How can a protein grip a helical surface crowded with charges of both signs? The site considered here, on a ribosome recycling factor domain-containing protein from Nitrospinota, mixes lysines and glutamates with methionines, leucines and alanines. A binder has to cover nonpolar surface while leaving nearby charges either paired or in water.

The target sequence is: MSGLKSAWELSLEKSEKLVPELKNKKKITKQQKERINDIRKEYIAKIADKDVMMQDKLGKLNDRIPPDEIKYAMEALQKEFAEEKKILEEKMEKEIESVRN

The starting binder, a nanobody, is: EVQLVESGGGVVQPGGSLRLSCAASGFTFRVSLLYWYRQAAGIERELIARITTEGDTGYVDSVKGRFTISRDNSENTMYLQMNSLRAEDTGLYYCAKLDLRSLSDSWAIWGQGTLVTVSS

Folding the sequences together gives this model.
Amino acid sequence: MSGLKSAWELSLEKSEKLVPELKNKKKITKQQKERINDIRKEYIAKIADKDVMMQDKLGKLNDRIPPDEIKYAMEALQKEFAEEKKILEEKMEKEIESVRN
Amino acid sequence: EVQLVESGGGVVQPGGSLRLSCAASGFTFRVSLLYWYRQAAGIERELIARITTEGDTGYVDSVKGRFTISRDNSENTMYLQMNSLRAEDTGLYYCAKLDLRSLSDSWAIWGQGTLVTVSS
């Protein structure tokens, strides 16, 4: 599943010979590309774990929340998951950016 | 880490008022559904009020018209204004939020509680 090198990344490497100034400013190494892929995998796993946790809690609300309050709890779990996912994605992008520099 | 800290409890005469605060940290407050619960001696905790992210409120019948839940997202704080207090309102008051952890038996994260005593 880990795409070590995409067609886009391979094409970018070949273009370095044609545009030296761009190469000097935007080139990333194979090791940097591998690190970026590892970061993406780590965050995808973190988001999947949160999704599983949310689904588990959604399935158990009937035992803990009065029936007329369940819709509010369901909506809140979904909103909180969406926010946590957004935070993780932002954190992932910051880590990826730090690898490129 | 997620923390909820209640304050504002105390001793008050029947008919009196108190305002409870719940200071929150360690999570995105503005997207969280929040609760006030209370526990009298020898009784399980009971839900008394809820406030949604949109500010929609709900109350158990025994406190409707007397208690008002509110939130201030800029201060990460939820409040419970309690008016016309009665002896049966005596108890330990907790704020709570839903717990998203899959390995926990707990459905909610709780504060330590703040004691409200209504006595003549």
């Amino acid at each position: 599943m880990s795409g070590l090198k995409s067609a886009w990344e391979l094409s970018l490497e070949k273009s370095e010979k044609l545009v030296p100034e761009l190469k000097n400013k935007k080139k990333i190494t194979k090791q940097q590309k591998e690190r970026i892929n590892d970061i993406r995998k780590e965050y995808i796993a973190k988001i999947a774990d949160k999704d599983v946790m949310m689904q588990d809690k959604l399935g158990k609300l009937n035992d803990r929340i009065p029936p007329d309050e369940i819709k509010y709890a369901m909506e809140a779990l979904q909103k909180e998951f969406a926010e946590e996912k957004k935070i993780l994605e932002e954190k992932m992008e910051k880590e990826i950016e730090s690898v490129r520099n | 880490e997620v923390q909820l800290v209640e304050s504002g409890g105390g001793v008050v005469q029947p008919g009196g008022s108190l305002r409870l605060s719940c200071a929150a940290s360690g999570f995105t407050f503005r997207v969280s559904l929040l609760y006030w619960y209370r526990q009298a001696a020898g009784i399980e905790r009971e839900l008394i009020a809820r406030i949604t992210t949109e500010g929609d409120t709900g109350y158990v019948d025994s406190v409707k018209g007397r208690f008002t839940i509110s939130r201030d997202n800029s201060e990460n704080t939820m409040y419970l204004q309690m008016n016309s207090l009665r002896a049966e309102d005596t108890g330990l008051y907790y704020c709570a939020k839903l717990d998203l952890r899959s390995l926990s038996d707990s459905w909610a994260i709780w504060g330590q509680g703040t004691l409200v005593t209504v006595s003549s």

Every structure and binding outcome here comes from computation, with nothing measured. Residues are numbered sequentially along each chain, not by an antibody scheme. Each trial alters the parent sequence, meaning the best design so far.

## Trial 1: D56Y

Suppose D56Y is introduced into the binder's CDR2 loop. What happens to binding? It is predicted to improve, and Y56 joins the parent sequence. Neither side chain touches the target steadily, so direct contacts do not explain the gain. It may be indirect: binder R101 gains a salt bridge with target E84, although it also nears the like charge of target K50, and binder D105 gains a backbone hydrogen bond with target R64.

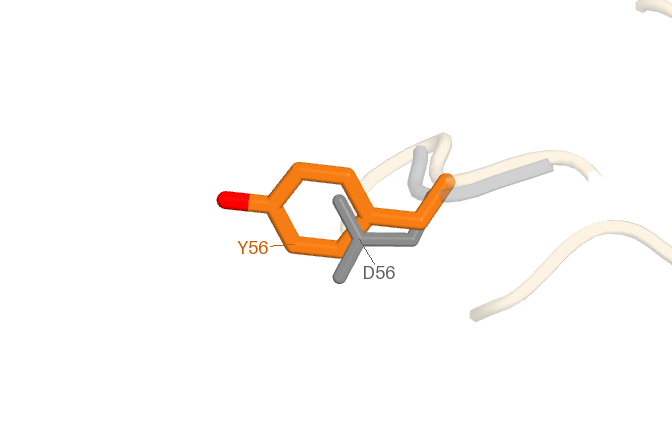
D56Y, with the old side chain gray and the new one orange; target residues, blue in close-ups, are too distant to appear here. Only one of the repeated predictions is pictured each time, with dashes for its possible hydrogen bonds; the text follows the consensus of the predictions, so the two can differ.

## Trial 2: T52S

Does T52S weaken binding? Yes, the prediction is that it does, so T52 stays. Both residues lie against target Y72, but serine lacks threonine's methyl group and may fit less snugly. Binder S104 also loses a backbone hydrogen bond with target K57.

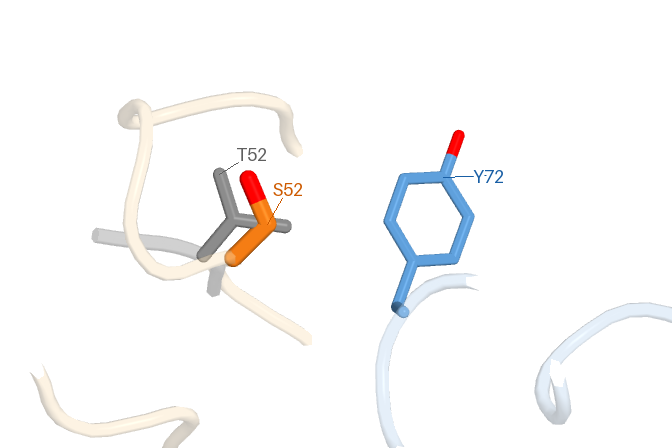
T52S beside target Y72.

## Trial 3: R50K

What is the verdict on R50K in CDR2? Unfavorable: predicted binding is far weaker, and the replacement is dropped. Binder R50 forms a salt bridge with target E69 and rests on target Y72, whereas the lysine variant cannot be placed reliably. Lysine keeps the charge, which suggests that arginine's reach or flat guanidinium group matters.

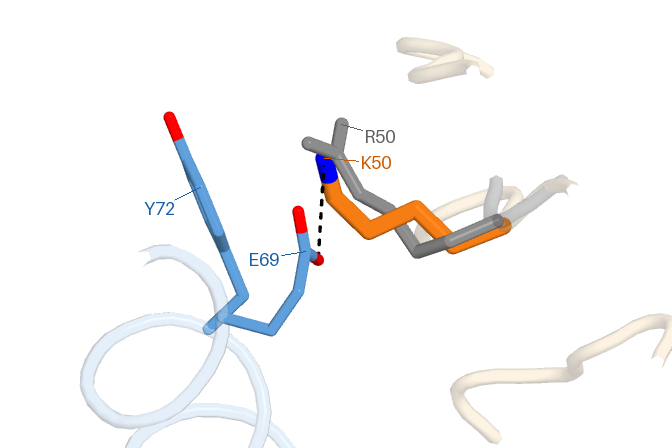
R50K with target E69 and Y72.

## Trial 4: V31F, S106D and W107D

Would V31F, S106D and W107D make the nanobody bind any differently? Yes, far more weakly by prediction, so none is kept. In the parent sequence, V31 touches target E83, S106 makes a backbone hydrogen bond with target K57, and W107 covers target R64 and I65. The variant has no dependable bound structure. Putting a charge where a ring covered nonpolar surface may be costly, but no single replacement can be blamed.

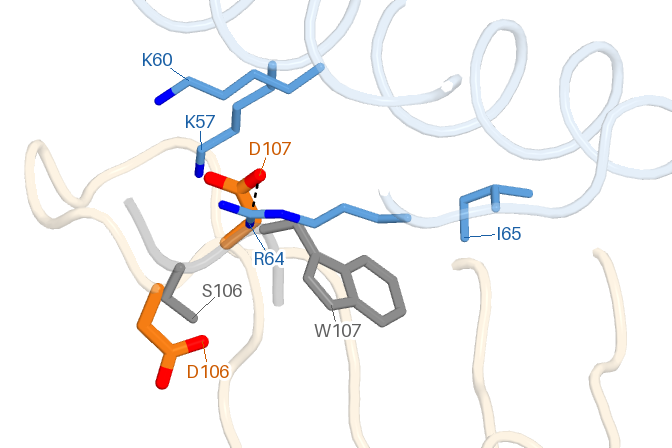
W107D and S106D with target K57, K60, R64 and I65.

## Trial 5: D99Q and S102Q

Do D99Q and S102Q in CDR3 raise, lower or preserve binding? They lower predicted binding sharply and are discarded. Binder D99 has a salt bridge with target K57, while neutral Q99 only grazes target K57 and E80. Binder position 102 trades a backbone hydrogen bond with that lysine for contact with target M53. A looser hold on the lysine is a plausible cause, along with the loss of binder R101's bridge to target E84.

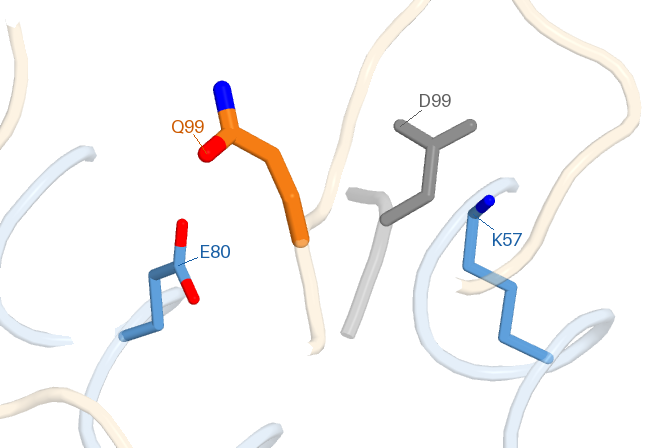
D99Q with target K57 and E80.

## Trial 6: R50I

What is the net effect of R50I? A large predicted loss in binding, so binder R50 remains. No convincing complex emerges. Isoleucine cannot pair with target E69 and is probably too short to cover target Y72 as arginine does.

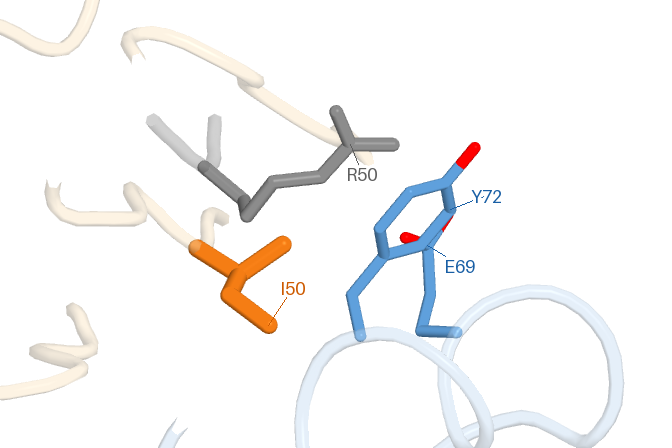
R50I with target E69 and Y72.

## Trial 7: S32A, L103W and D105E

Suppose S32A, L103W and D105E are made together. How does binding respond? It is expected to improve, and all three are carried forward. Binder L103 reaches only target M53, while W103 spreads over target V52, M53 and D56. The longer E105 adds a salt bridge with target K60 and keeps the backbone hydrogen bond with target R64. Binder position 32 gives up a marginal touch on target E80. This trial alone cannot divide the credit.

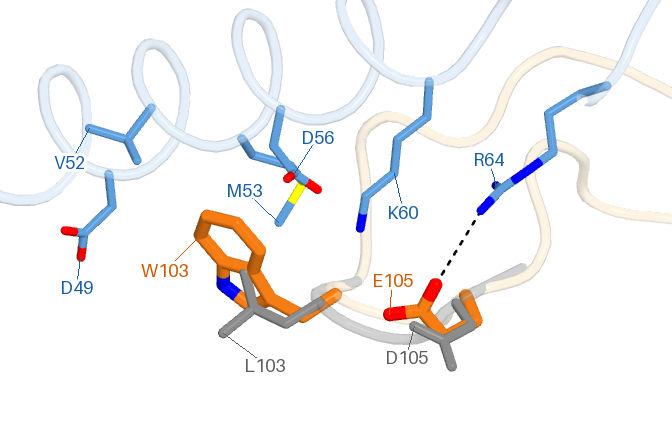
L103W and D105E with target D49, V52, M53, D56, K60 and R64.

## Trial 8: W107L

Does W107L weaken binding? Yes, greatly in the model, and the parent sequence stands. Tryptophan covers target R64 and I65; leucine meets target K57, K60, L61 and R64 but leaves I65. Less cover on that nonpolar residue may contribute, as may binder L100's lost contacts with target K50.

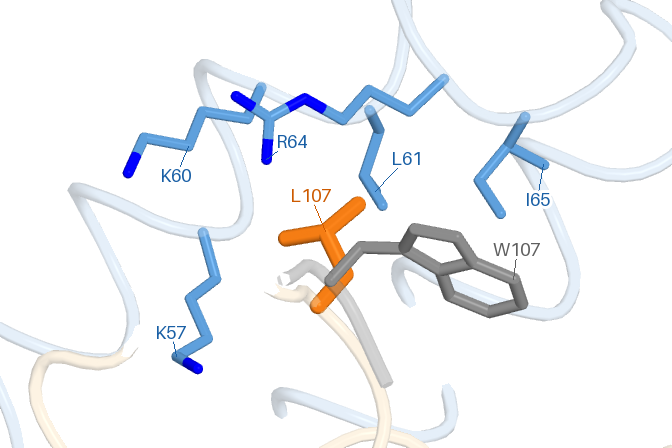
W107L with target K57, K60, L61, R64 and I65.

## Trial 9: A108F

What is the verdict on A108F? Unfavorable: predicted binding is weaker, and it is not adopted. Alanine makes no lasting contact, and phenylalanine reaches target I65. However, binder D99 swaps its salt bridge with target K57 for a backbone hydrogen bond, among other shifts. A second bulky ring beside binder W107 may distort the loop.

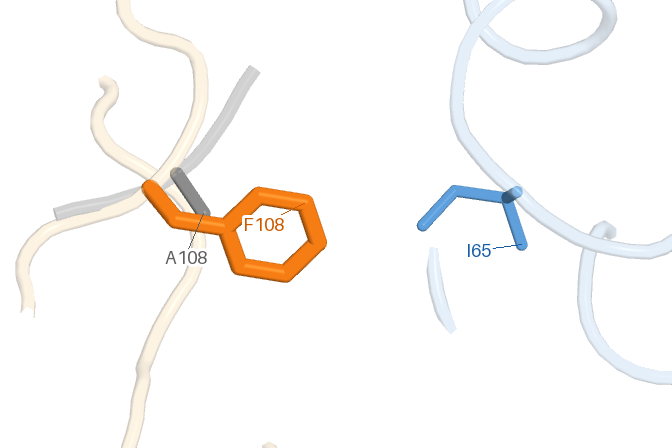
A108F beside target I65.

## Trial 10: W103L

Would W103L bind any differently from the parent sequence? Yes, it is predicted to bind more weakly, so W103 stays. Leucine keeps target M53 but loses target V52 and D56, and binder L100 loses contacts with target K50 and M53. This reversal isolates one replacement from trial 7 and suggests that the broad indole ring both covers more helix and steadies its own loop.

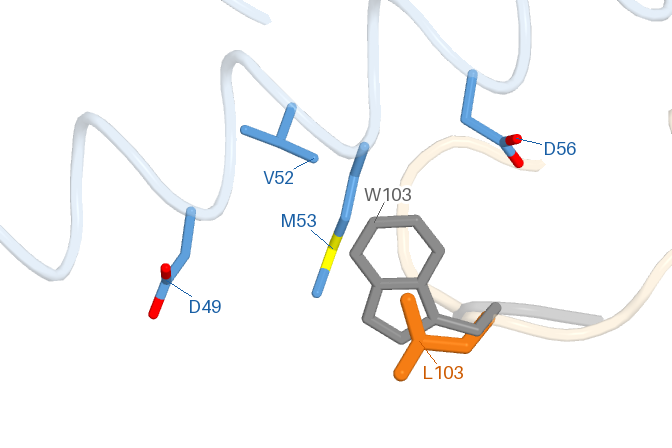
W103L with target D49, V52, M53 and D56.

## Trial 11: W107L and A108F

Do W107L and A108F together raise, lower or preserve binding? They raise predicted binding, and both enter the parent sequence. In place of W107's contacts with target R64 and I65, L107 lies against target K57, L61, R64 and I65, while F108 adds cover on target I65. Each replacement is unfavorable alone, so their effects depend on each other. Plausibly, leucine makes room for phenylalanine, which makes up for the missing tryptophan.

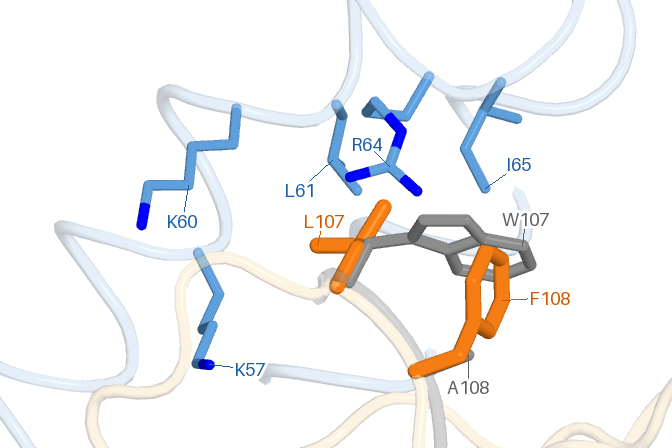
W107L and A108F with target K57, K60, L61, R64 and I65.

## Trial 12: E105D

What is the net effect of E105D? Essentially none on computed binding, so E105 is retained. Aspartate keeps the salt bridge with target K60 and adds bonds to target R64, while binder D99 and L107 each lose a contact with target K57. Either acid seems to suit this basic patch.

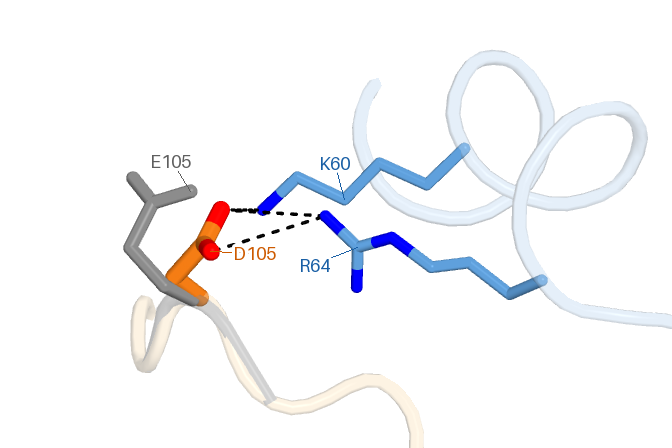
E105D with target K60 and R64.

## Trial 13: T28A, L107N and F108R

Suppose T28A, L107N and F108R are introduced. What becomes of binding? It is predicted to weaken greatly, and all three are dropped. The parent sequence sets T28 against target E83, and both L107 and F108 against target I65; the variant finds no reliable placement. Polar side chains probably suit that patch poorly, and arginine may repel target R64, though the effects cannot be separated.

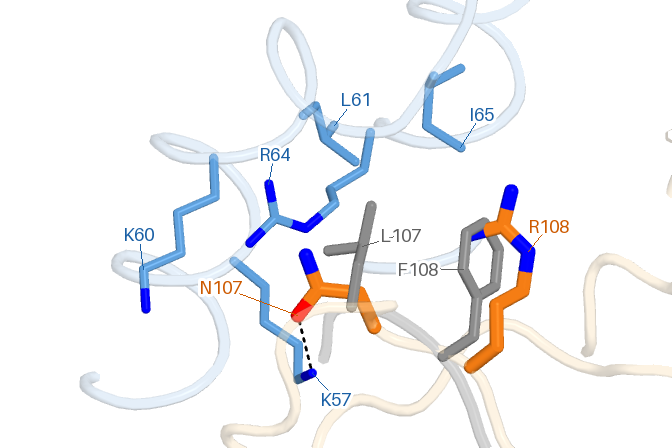
L107N and F108R with target K57, K60, L61, R64 and I65.

## Trial 14: T52S

Does T52S weaken binding now that CDR3 has changed? Yes, predicted binding falls again, and T52 stays. Serine still touches target Y72, but binder R30 and V31 lose hold of target E83. In both serine trials, binder T53 settles against target A76 and K79, hinting that the methyl group at position 52 helps set how the loops sit.

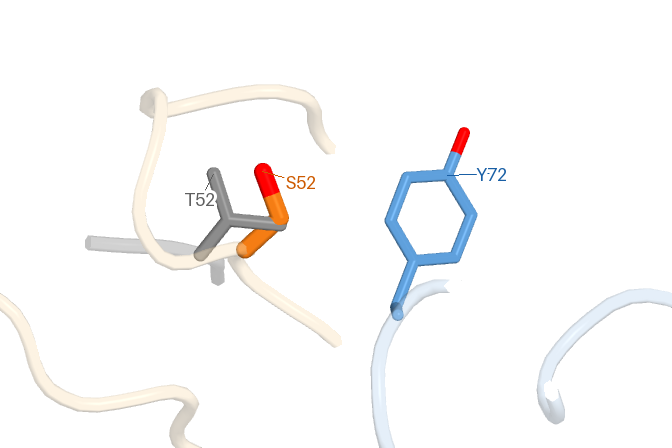
T52S beside target Y72.

## Trial 15: L98N

What is the verdict on L98N? Indifferent: no real change is predicted, and L98 remains. Leucine contacts target A73 and L77. Asparagine keeps the latter and hydrogen-bonds to target E80, so a polar bond appears to offset the lost packing.

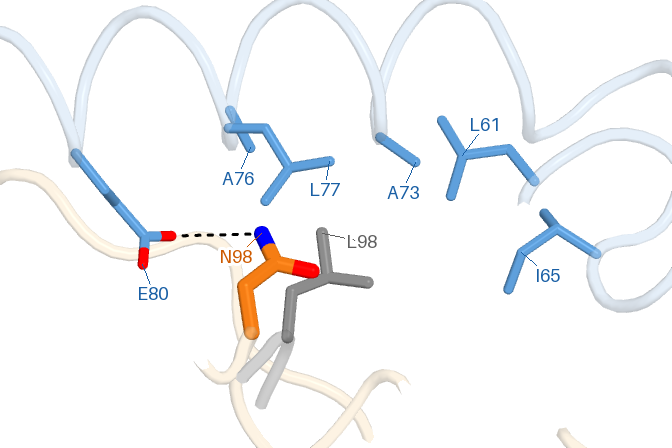
L98N with target residues including A73, L77 and E80.

## Trial 16: T28R

Would T28R in CDR1 bind any differently from the parent sequence? Yes, more weakly in the model, so it is set aside. Arginine keeps threonine's contact with target E83 and adds a salt bridge, but binder R30 loses its own bridge to that glutamate and binder V31 loses contact too. The new arginine seems to displace existing partners.

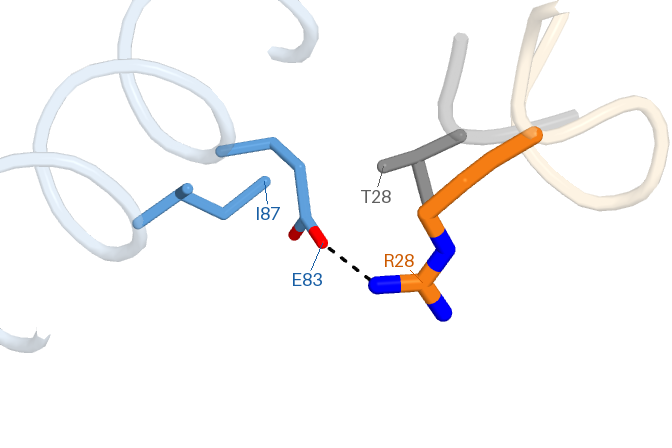
T28R with target E83 and I87.

## Trial 17: L107I

Does L107I raise, lower or preserve binding? It raises predicted binding, and I107 joins the parent sequence. Leucine touches target K57, L61, R64 and I65, whereas isoleucine touches target K60 and R64. Elsewhere, binder L47 regains target E69, and binder D99 exchanges a backbone hydrogen bond with target K57 for packing. These contacts do not clearly explain the gain; branching nearer the backbone may favor a better loop shape.

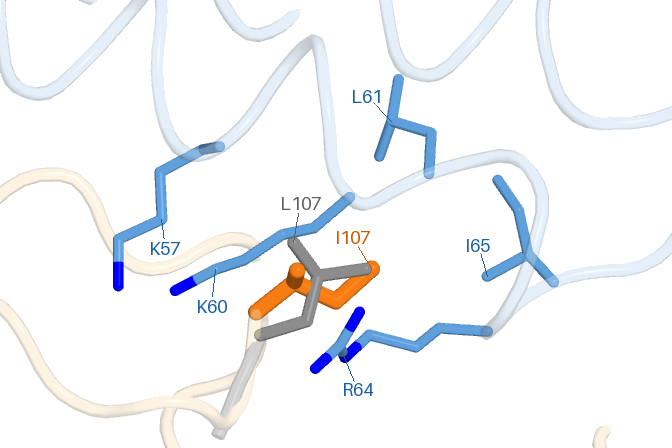
L107I with target K57, K60, L61, R64 and I65.

## Trial 18: V31L and D99Q

What is the net effect of V31L with D99Q? A large loss in expected binding, so neither is kept. Binder L31 touches target E83 as valine does, but binder R30 loses its salt bridge there. Binder Q99 offers target K57 hydrogen bonds in place of a charge pair. Together with trial 5, this suggests that the charge matters, although D99Q is not isolated in either.

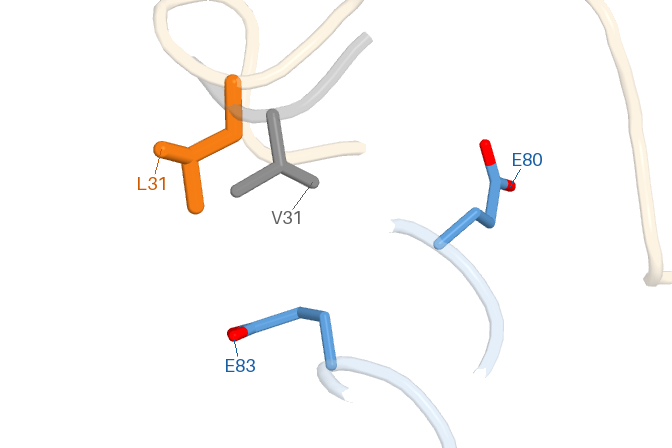
V31L with target E80 and E83.

## Trial 19: R50I, D99K and F108M

Suppose R50I, D99K and F108M are combined. What happens to binding? It is predicted to become far weaker, and the parent sequence is unchanged. With no trustworthy complex, the reasons are inferred from the old contacts. R50I removes the partner of target E69, D99K would face target K57 with a like charge, and F108M takes the ring off target I65. Their separate shares are unknown.

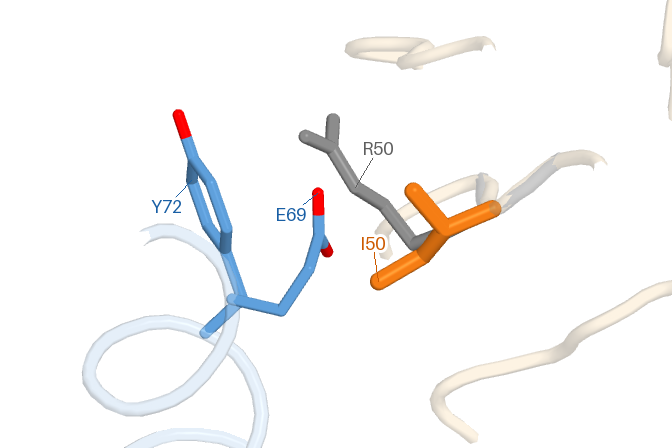
R50I with target E69 and Y72, the variant overlaid on the parent's pose.

## What this target wants

The best design carries S32A, D56Y, L103W, D105E, W107I and A108F. It has a confidently modelled interface and is predicted to bind far better than the starting nanobody.

Its sequence is: EVQLVESGGGVVQPGGSLRLSCAASGFTFRVALLYWYRQAAGIERELIARITTEGYTGYVDSVKGRFTISRDNSENTMYLQMNSLRAEDTGLYYCAKLDLRSWSESIFIWGQGTLVTVSS

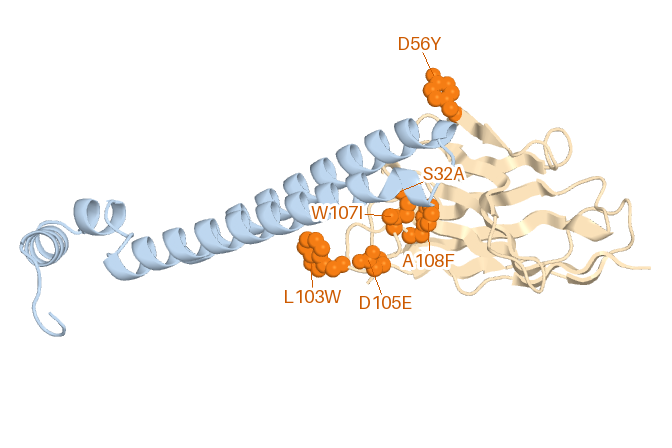
The final complex, with the target pale blue, the binder pale orange and the side chains that differ from the start as orange spheres.

The predictions favor a binder that pairs the target's charges. Arginine at binder position 50 serves target E69 and Y72 as neither lysine nor isoleucine does. Aspartate at binder position 99 appears to suit target K57, and either acid at 105 suits target K60 and R64. Binder R30, E54, K97 and R101 pair with target E83, K79, E80 and E84 respectively, though no trial replaces them.

For packing, the predictions favor tryptophan at binder position 103 over target V52 and M53, threonine at 52 against target Y72, and isoleucine at 107 beside a phenylalanine at 108 that covers target I65. Binder L33 and L100 supply further, untested nonpolar contact, and position 98 accepts leucine or asparagine. Binder Y56 is favored without any steady contact.

The predictions argue against removing established charge pairs, adding a rival arginine near target E83, and placing tryptophan at binder position 107 next to phenylalanine at 108. Polar residues at those two positions also look unfavorable, though only in combined trials. The two are best chosen together, since replacements that each lower predicted binding can raise it as a pair.